The target is a DUF721 domain-containing protein from a Bacteroidota bacterium: MKKGNQKTLGDAIEEYLKAFRLDGKLAETRAISSWEKLMGPAISKHTKSIYIKNKTLYISFDSAVLRKELSFAKDKIKSMLNKEAGIEVITEVFLS

The starting binder is a nanobody, numbered sequentially along its chain: EVQLVESGGGLVQAGGSLRLSCVASGIDFSRAILAWYRQPPGNERDWVATILTSLEYYADSVKGRFTVSRDNAKNTLYLQMNSLEPEDTATYYCWDFDEYIWGQGTLVTVSS

In silico complex, binder last:
């Protein structure tokens, strides 16, 4: 038998998640973690920094040729990482 | 339909060579970012090589022995494997970055 008040349980869980913003932070972490997994160690070594701020993915490289090559794939990077995150955590990609 | 089909695997003696092929359909192959991965028996899938339009990257364990290449006219990705070692025994998969898709794999067995 259910506890007889599903709306109360659902409200409490939803409020808890919103108050801590847990799902957004975990999803961003999943997105960033998938970069290294999908591109492999060699490309990760050329990645100086990677982070998300205000739904913008910032990636910096120590190889100008690599940065240029990946600049043509910004939409693919965004799409792939959002898929790994499970929600839309990235709306823009900035390569430097 | 997007599809990746690997071929060219088989049994080879240590020190030998083999060339794997991956034929792609349903993708914009000339702009694709493609990779080879391998899964040794009983182990996790490991990255082998990645190819962009003008750049190639290799795992340290295969540098100097393996060469990734592409033929855009044939929509085919290649992996030339030289100086094969028993540790190279694995099922080899191609991967398309954009479509997030794997092929079915081709088995390479290197005997000592």
């Amino acid at each position: 038998m259910k506890k007889g008040n599903q709306k109360t349980l659902g409200d409490a869980i939803e409020e808890y998640l919103k108050a801590f913003r847990l799902d957004g932070k975990l999803a961003e972490t999943r997105a960033i973690s998938s970069w290294e997994k999908l591109m492999g160690p060699a490309i990760s070594k050329h990645t100086k920094s990677i982070y998300i701020k205000n739904k913008t993915l910032y990636i910096s490289f120590d190889s100008a040729v690599l940065r240029k090559e990946l600049s043509f794939a910004k939409d693919k990077i965004k799409s792939m990482l959002n898929k790994e995150a499970g929600i839309e955590v990235i709306t823009e990609v900035f390569l430097s | 339909e997007v599809q990746l089909v690997e071929s060219g695997g088989g049994l080879v003696q240590a020190g030998g060579s083999l060339r794997l092929s991956c034929v792609a359909s349903g993708i914009d192959f000339s702009r694709a970012i493609l990779a080879w991965y391998r899964q040794p028996p009983g182990n996790e899938r490991d990255w082998v090589a990645t190819i962009l339009t003008s750049l190639e990257y290799y795992a340290d364990s295969v540098k100097g022995r393996f060469t990734v290449s592409r033929d855009n006219a044939k929509n085919t990705l290649y992996l030339q494997m030289n100086s094969l070692e028993p540790e190279d025994t694995a099922t080899y998969y191609c991967w398309d970055f954009d479509e997030y898709i794997w092929g079915q794999g081709t088995l390479v067995t290197v005997s000592s």

The site is largely helical. The binder's framework meets target residues K37 to A42, CDR2 reaches from target A42 and I43 to E69 and L70, and CDR3 covers a nonpolar patch formed by target L38, M39, I77 and M80, bordered by K76, K83 and E84. All structures described here, and all gains, losses and neutral effects, are computational estimates rather than measurements. Each candidate is made from the best design so far, called the parent.

The first candidate combines T50M in CDR2 with F97M in CDR3. Binder T50 touches target I43, while F97 lies against target M39, K76, I77 and M80. The predicted effect on binding is an improvement, and the candidate becomes the parent. Binder M50 now reaches target M39 as well, and M97 keeps the ring's partners. Flexible methionines may fit this surface more closely, although this comparison cannot divide the credit.

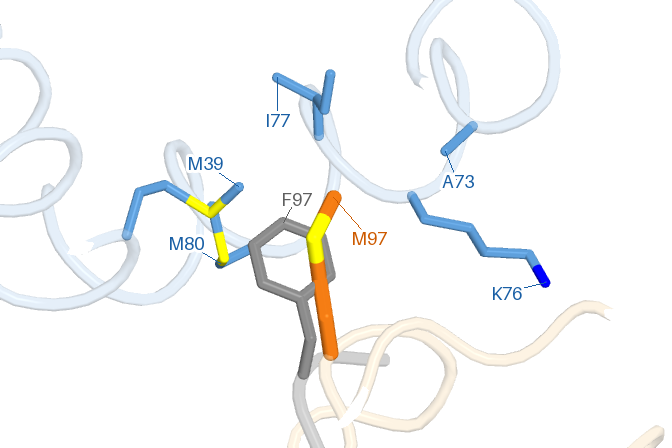
F97M, with the old side chain in gray, the new one in orange, and target M39, A73, K76, I77 and M80 in blue. Dashes in these pictures mark polar contacts in a single prediction; the text counts only contacts that most of the models share.

Y57F removes the hydroxyl from a CDR2 tyrosine that contacts target A42, I43 and H46. With this substitution, the binder is expected to hold the target about as before, so the parent stays. The phenylalanine retains target A42 and I43 and exchanges H46 for L66, suggesting that the hydroxyl contributes little.

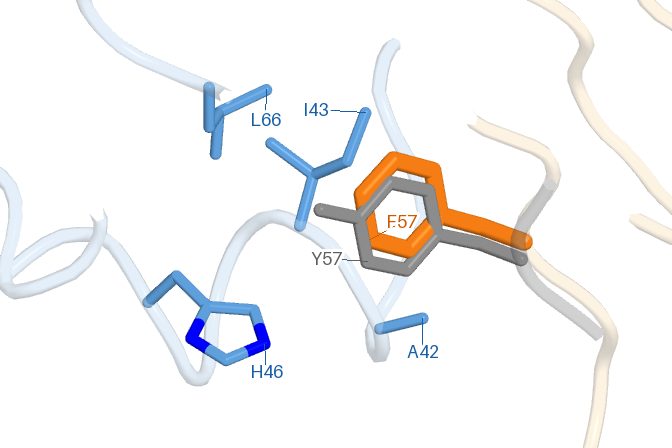
Y57F beside target A42, I43, H46 and L66.

Y100S shortens a CDR3 residue that rests on target L38, M80, K83 and E84 and hydrogen-bonds to E84. Carrying it, the binder forms a stronger modelled interaction than the parent does, and the substitution is kept. The serine touches target K83, and the backbones of binder E99 and S100 now hydrogen-bond to that lysine. A small side chain may let the loop settle in a way that outweighs the lost aromatic contact.

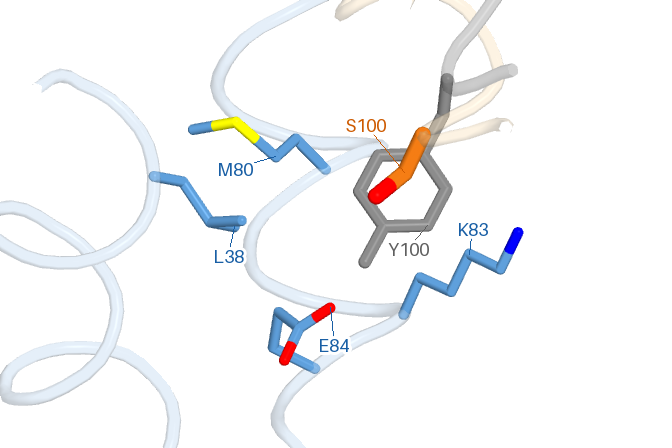
Y100S beside target L38, M80, K83 and E84.

The next candidate pairs L55G with the reversion M97F. In CDR2, L55 contacts target V65, L66 and E69; binder M97 contacts target M39, K76, I77 and M80. In the prediction, this looks like a large step backward, and it is dropped. The phenylalanine keeps the methionine's partners, but the glycine makes no lasting contact, and binder W47 and L52 lose some of theirs. Glycine both removes nonpolar surface and frees the backbone, which could unsettle CDR2.

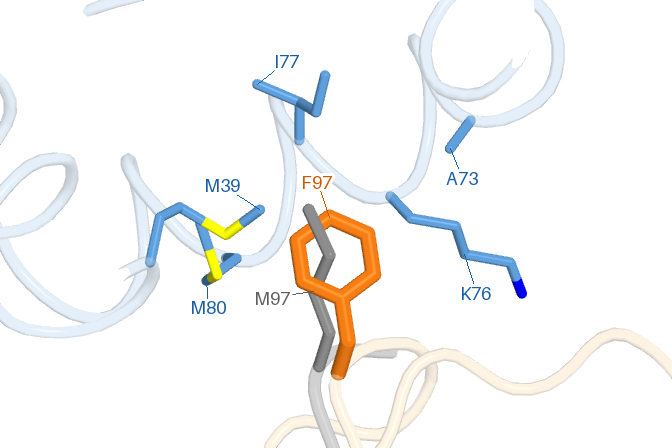
M97F among target M39, A73, K76, I77 and M80.

L34M alters a CDR1 residue that has no sustained contact with the target. The complex is predicted to form about as readily, and the parent is retained. The methionine also stays out of the interface, which probably explains why this conservative exchange matters so little.

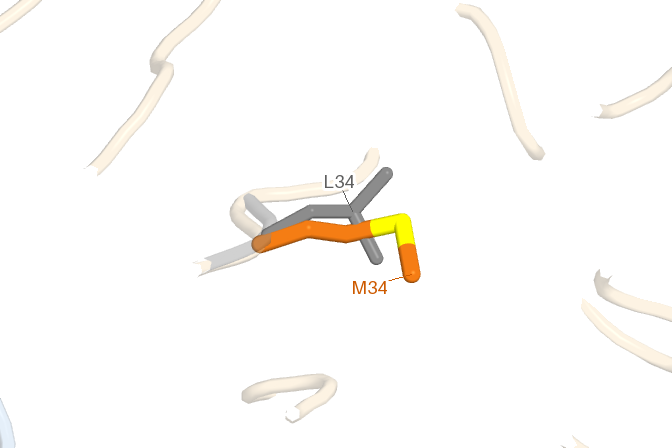
L34M, with no target residue near enough to be drawn.

R31V and W95Y are made together. In CDR1, R31 only grazes target K76, whereas W95 in CDR3 lies against target L38 and M80. In their presence, computed binding appears greatly diminished, and neither is kept. The candidate cannot be placed reliably on the target, so its contacts are unknown. A smaller ring may cover the nonpolar patch poorly, but the valine could also contribute.

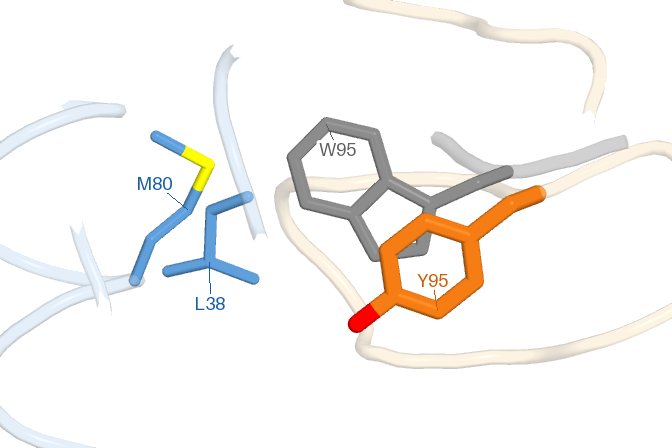
W95Y beside target L38 and M80.

M97F now comes alone, replacing the methionine that sits among target M39, K76, I77 and M80. Judged against the parent, its predicted effect is a reduction in binding, and methionine stays. The ring meets the same residues, while binder L52 loses touch with target L70, so a rigid side chain may seat the binder less well. The larger loss when L55G accompanies this reversion implies that the glycine carries a cost of its own.

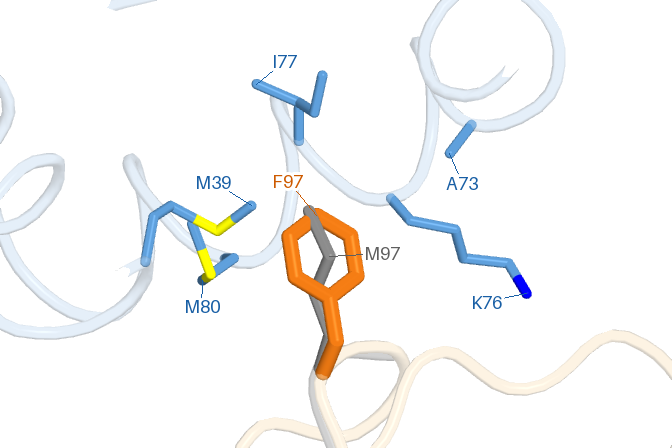
M97F with target M39, A73, K76, I77 and M80.

L52M changes a CDR2 leucine that leans on target E69 and L70. The resulting binder is modelled to bind about as tightly as the parent, which remains in place. The methionine keeps those neighbours and adds target I43 and L66. Wider contact need not bring a gain, perhaps because ordering a flexible chain offsets it.

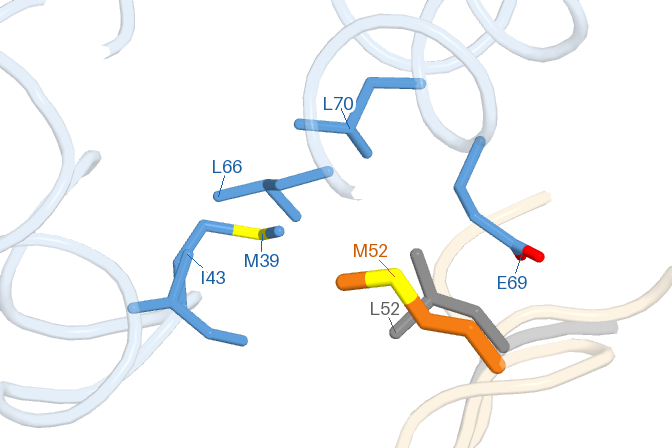
L52M among target M39, I43, L66, E69 and L70.

Y57Q is combined with S100L. In the current parent, Y57 touches target A42, I43 and L66, and S100 meets target K83, hydrogen-bonding through its own backbone. The pair gives a far weaker predicted interaction and is discarded. No dependable bound arrangement emerges. A polar amide may suit the nonpolar neighbours of binder position 57 poorly, or leucine may disturb CDR3; the effects cannot be separated.

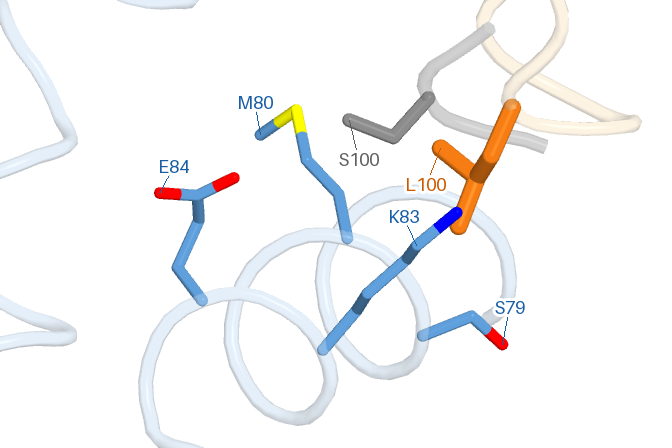
S100L beside target S79, M80, K83 and E84.

L52N and Y58M both fall in CDR2, where L52 contacts target E69 and L70 and Y58 merely brushes target A42. As modelled, the candidate looks like a major setback, and the parent stands. Its position on the target is uncertain. Burying asparagine in place of leucine could be costly, although the tyrosine may also matter by supporting the binder's own structure.

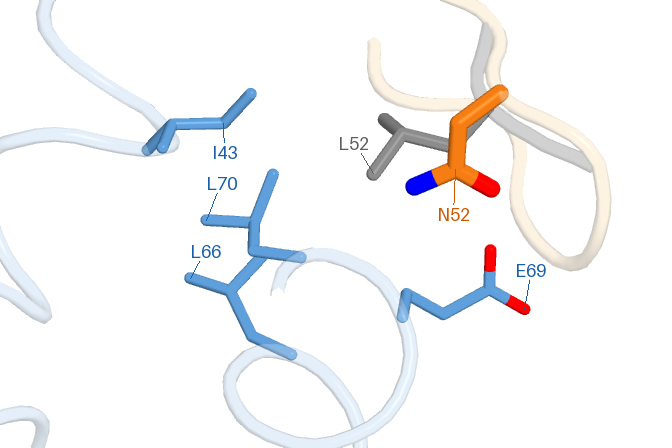
L52N, laid onto the parent's pose, with target I43, L66, E69 and L70.

Another candidate joins L52D to S100W, replacing the leucine next to target E69 and L70 and the serine next to target K83. Upon these substitutions, the complex is expected to form far less readily, and neither is adopted. Again there is no trustworthy pose. An aspartate near target E69 would bring like charges together, and tryptophan could crowd CDR3, but either explanation is an inference.

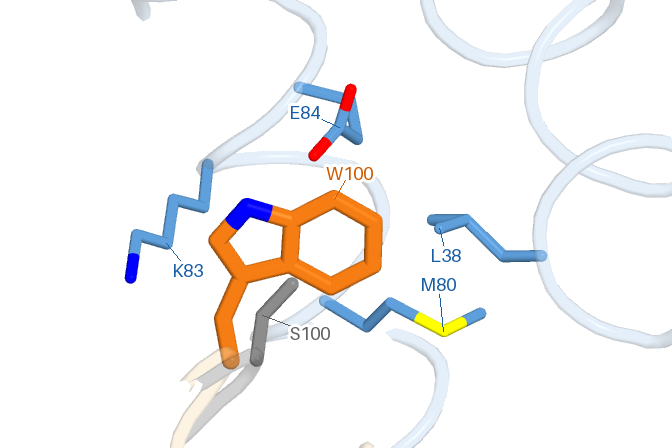
S100W, laid onto the parent's pose, with target L38, M80, K83 and E84.

The reversion M50T comes with S100N. Binder M50 spans target M39 and I43, while S100 makes its backbone hydrogen bond to target K83. Predicted binding appears diminished, so the parent is unchanged. The threonine reaches only target I43, and the asparagine hydrogen-bonds to target E84. Framework residues Y37 and W47 also lose contacts with target L38 and M39, respectively, suggesting that the methionine may help seat the neighbouring framework.

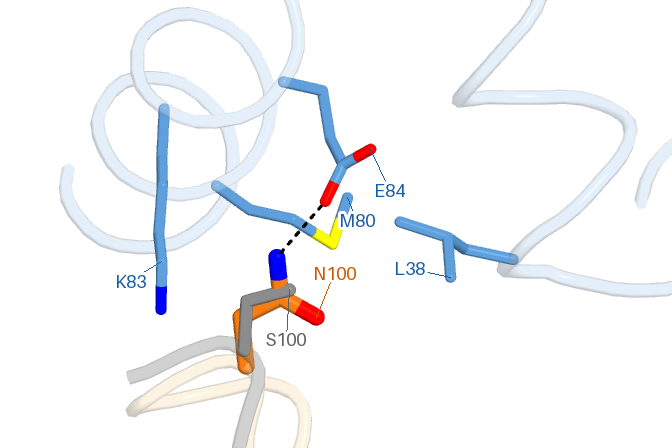
S100N beside target L38, M80, K83 and E84.

W95Q alone replaces the tryptophan that covers target L38 and M80. The computed effect is a large reduction in binding, and the tryptophan is retained. Although the candidate has no reliable placement, the loss can here be assigned to one position. Glutamine probably cannot supply the broad nonpolar face that an indole offers to leucine and methionine.

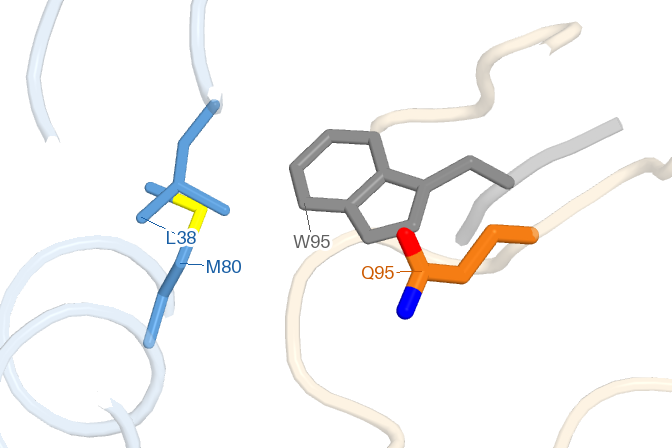
W95Q beside target L38 and M80.

S54P alters a CDR2 serine that hydrogen-bonds to target E69 through both backbone and side chain. With proline in place, the binder is predicted to hold the target more loosely, and the candidate is set aside. The proline still touches that glutamate but has neither an amide hydrogen nor a hydroxyl to donate. Binder T53 also loses its backbone bond to target E69, and L55 its contact there, consistent with a disturbance across the turn.

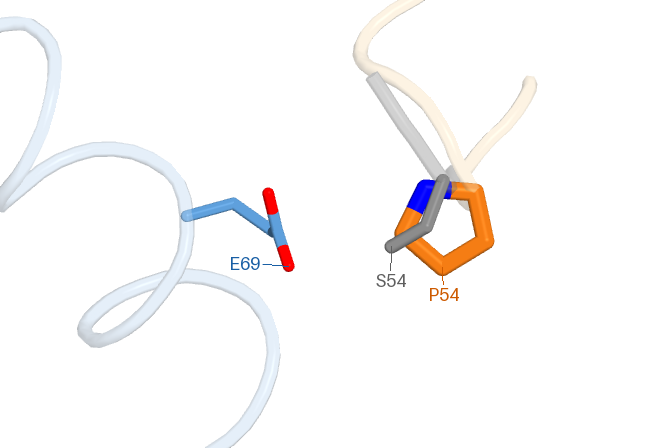
S54P beside target E69.

D98Q removes the charge from a CDR3 aspartate that lies against target K76 and forms a salt bridge with it. Carrying D98Q, the binder makes a stronger predicted interaction and becomes the parent. The glutamine stays against the lysine, and its backbone gains a hydrogen bond to target S79. An exposed salt bridge is often worth little in water, and a better-placed backbone may more than repay its loss.

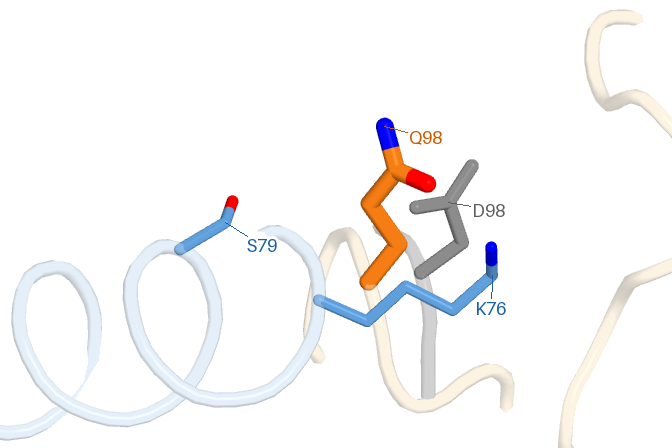
D98Q beside target K76 and S79.

A32L enlarges a CDR1 alanine in marginal contact with target K76. By computation, this looks like a large step backward, and alanine stays. The leucine hardly engages the lysine either. Binder Q98 loses its bond to target S79, while binder Y37 and M97 gain contacts with target K37 and I77, respectively. These shifts do not explain so large a loss; crowding within the binder is one possibility.

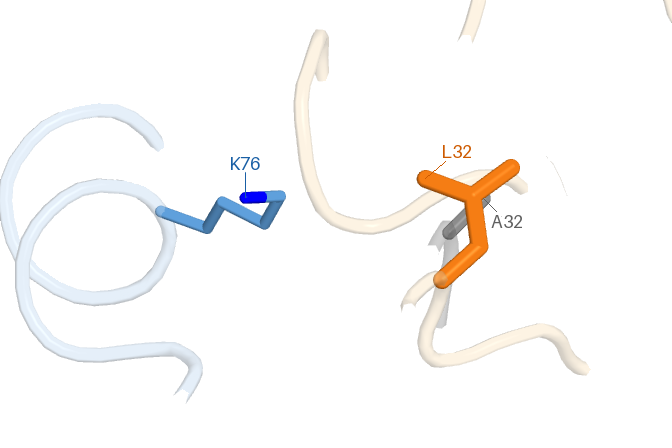
A32L beside target K76.

L55F is paired with S100N. In this parent, L55 touches target V65 and E69, and S100 hydrogen-bonds to target E84. The complex is predicted to form about as readily, so the parent is kept. The phenylalanine preserves the leucine's contacts and adds a backbone bond to target E69; the asparagine keeps the bond to target E84 and reaches M80 and K83. Elsewhere, binder E99 trades a backbone bond for a salt bridge with target K83, and binder Y57 loses target A42 and L66. Gains and losses may cancel.

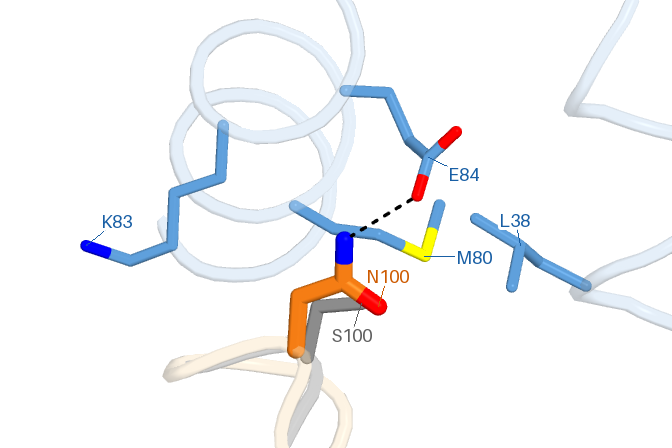
S100N with target L38, M80, K83 and E84.

R31D is combined with Y57L. Binder R31 now hydrogen-bonds through its backbone to target K76, and Y57 contacts target A42, I43 and L66. In the presence of both substitutions, modelled binding appears enhanced, and both are carried forward. The aspartate keeps the backbone bond and adds a salt bridge to target K76, while the leucine retains target A42 and I43. Binder E99 switches to a salt bridge with target K83, and binder M50 and L52 lose target I43 and L70, respectively. Reversing a positive charge beside a lysine is a plausible benefit, but neither substitution is tested alone.

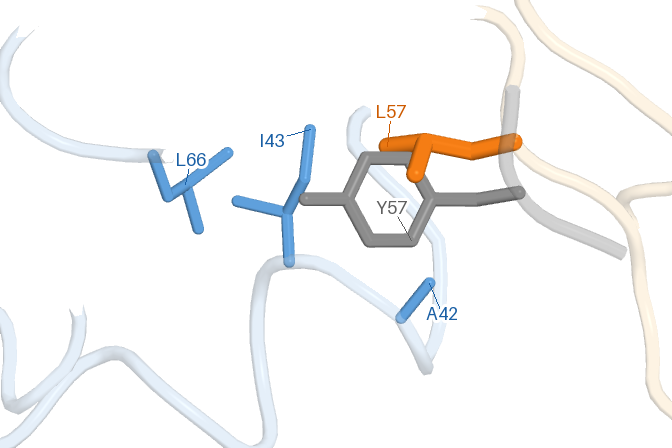
Y57L beside target A42, I43 and L66.

This candidate is the best overall and is predicted to bind far better than the starting design. It carries R31D, T50M, Y57L, F97M, D98Q and Y100S: EVQLVESGGGLVQAGGSLRLSCVASGIDFSDAILAWYRQPPGNERDWVAMILTSLELYADSVKGRFTVSRDNAKNTLYLQMNSLEPEDTATYYCWDMQESIWGQGTLVTVSS

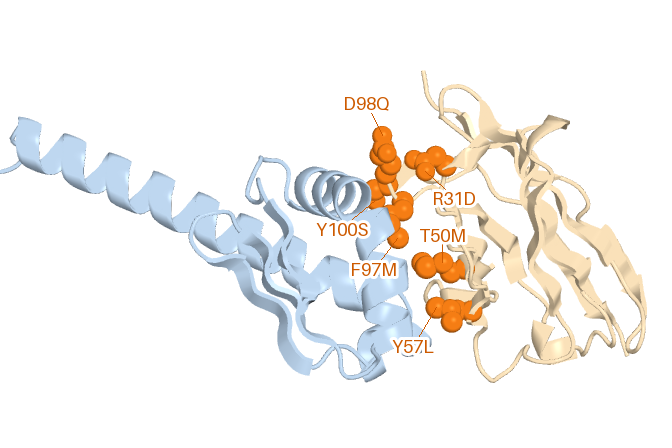
The final complex, with the target in pale blue, the binder in pale orange, and side chains that differ from the start as orange spheres.

Against this target, the predictions favor a nonpolar centre with well-placed polar groups around it. Binder W95 supplies a broad ring over target L38 and M80, while position 97 does better with methionine than with phenylalanine. Binder M50, never tested alone, joins framework Y37 and W47 along target L38 to A42. In CDR2, the favored designs keep nonpolar side chains at 52, 55 and 57, with some freedom of shape, and hydrogen-bond donors at T53 and S54 facing target E69.

At the charged rim, the predictions favor glutamine over aspartate at binder position 98 and a small polar residue at 100, and the best design sets binder D31 and E99 opposite target K76 and K83. They argue against proline at binder position 54, glycine at 55, leucine at 32 and loss of the tryptophan at 95. Polar residues at 52 or 57 and bulky ones at 100 also look unfavorable, although that evidence comes mostly from paired substitutions.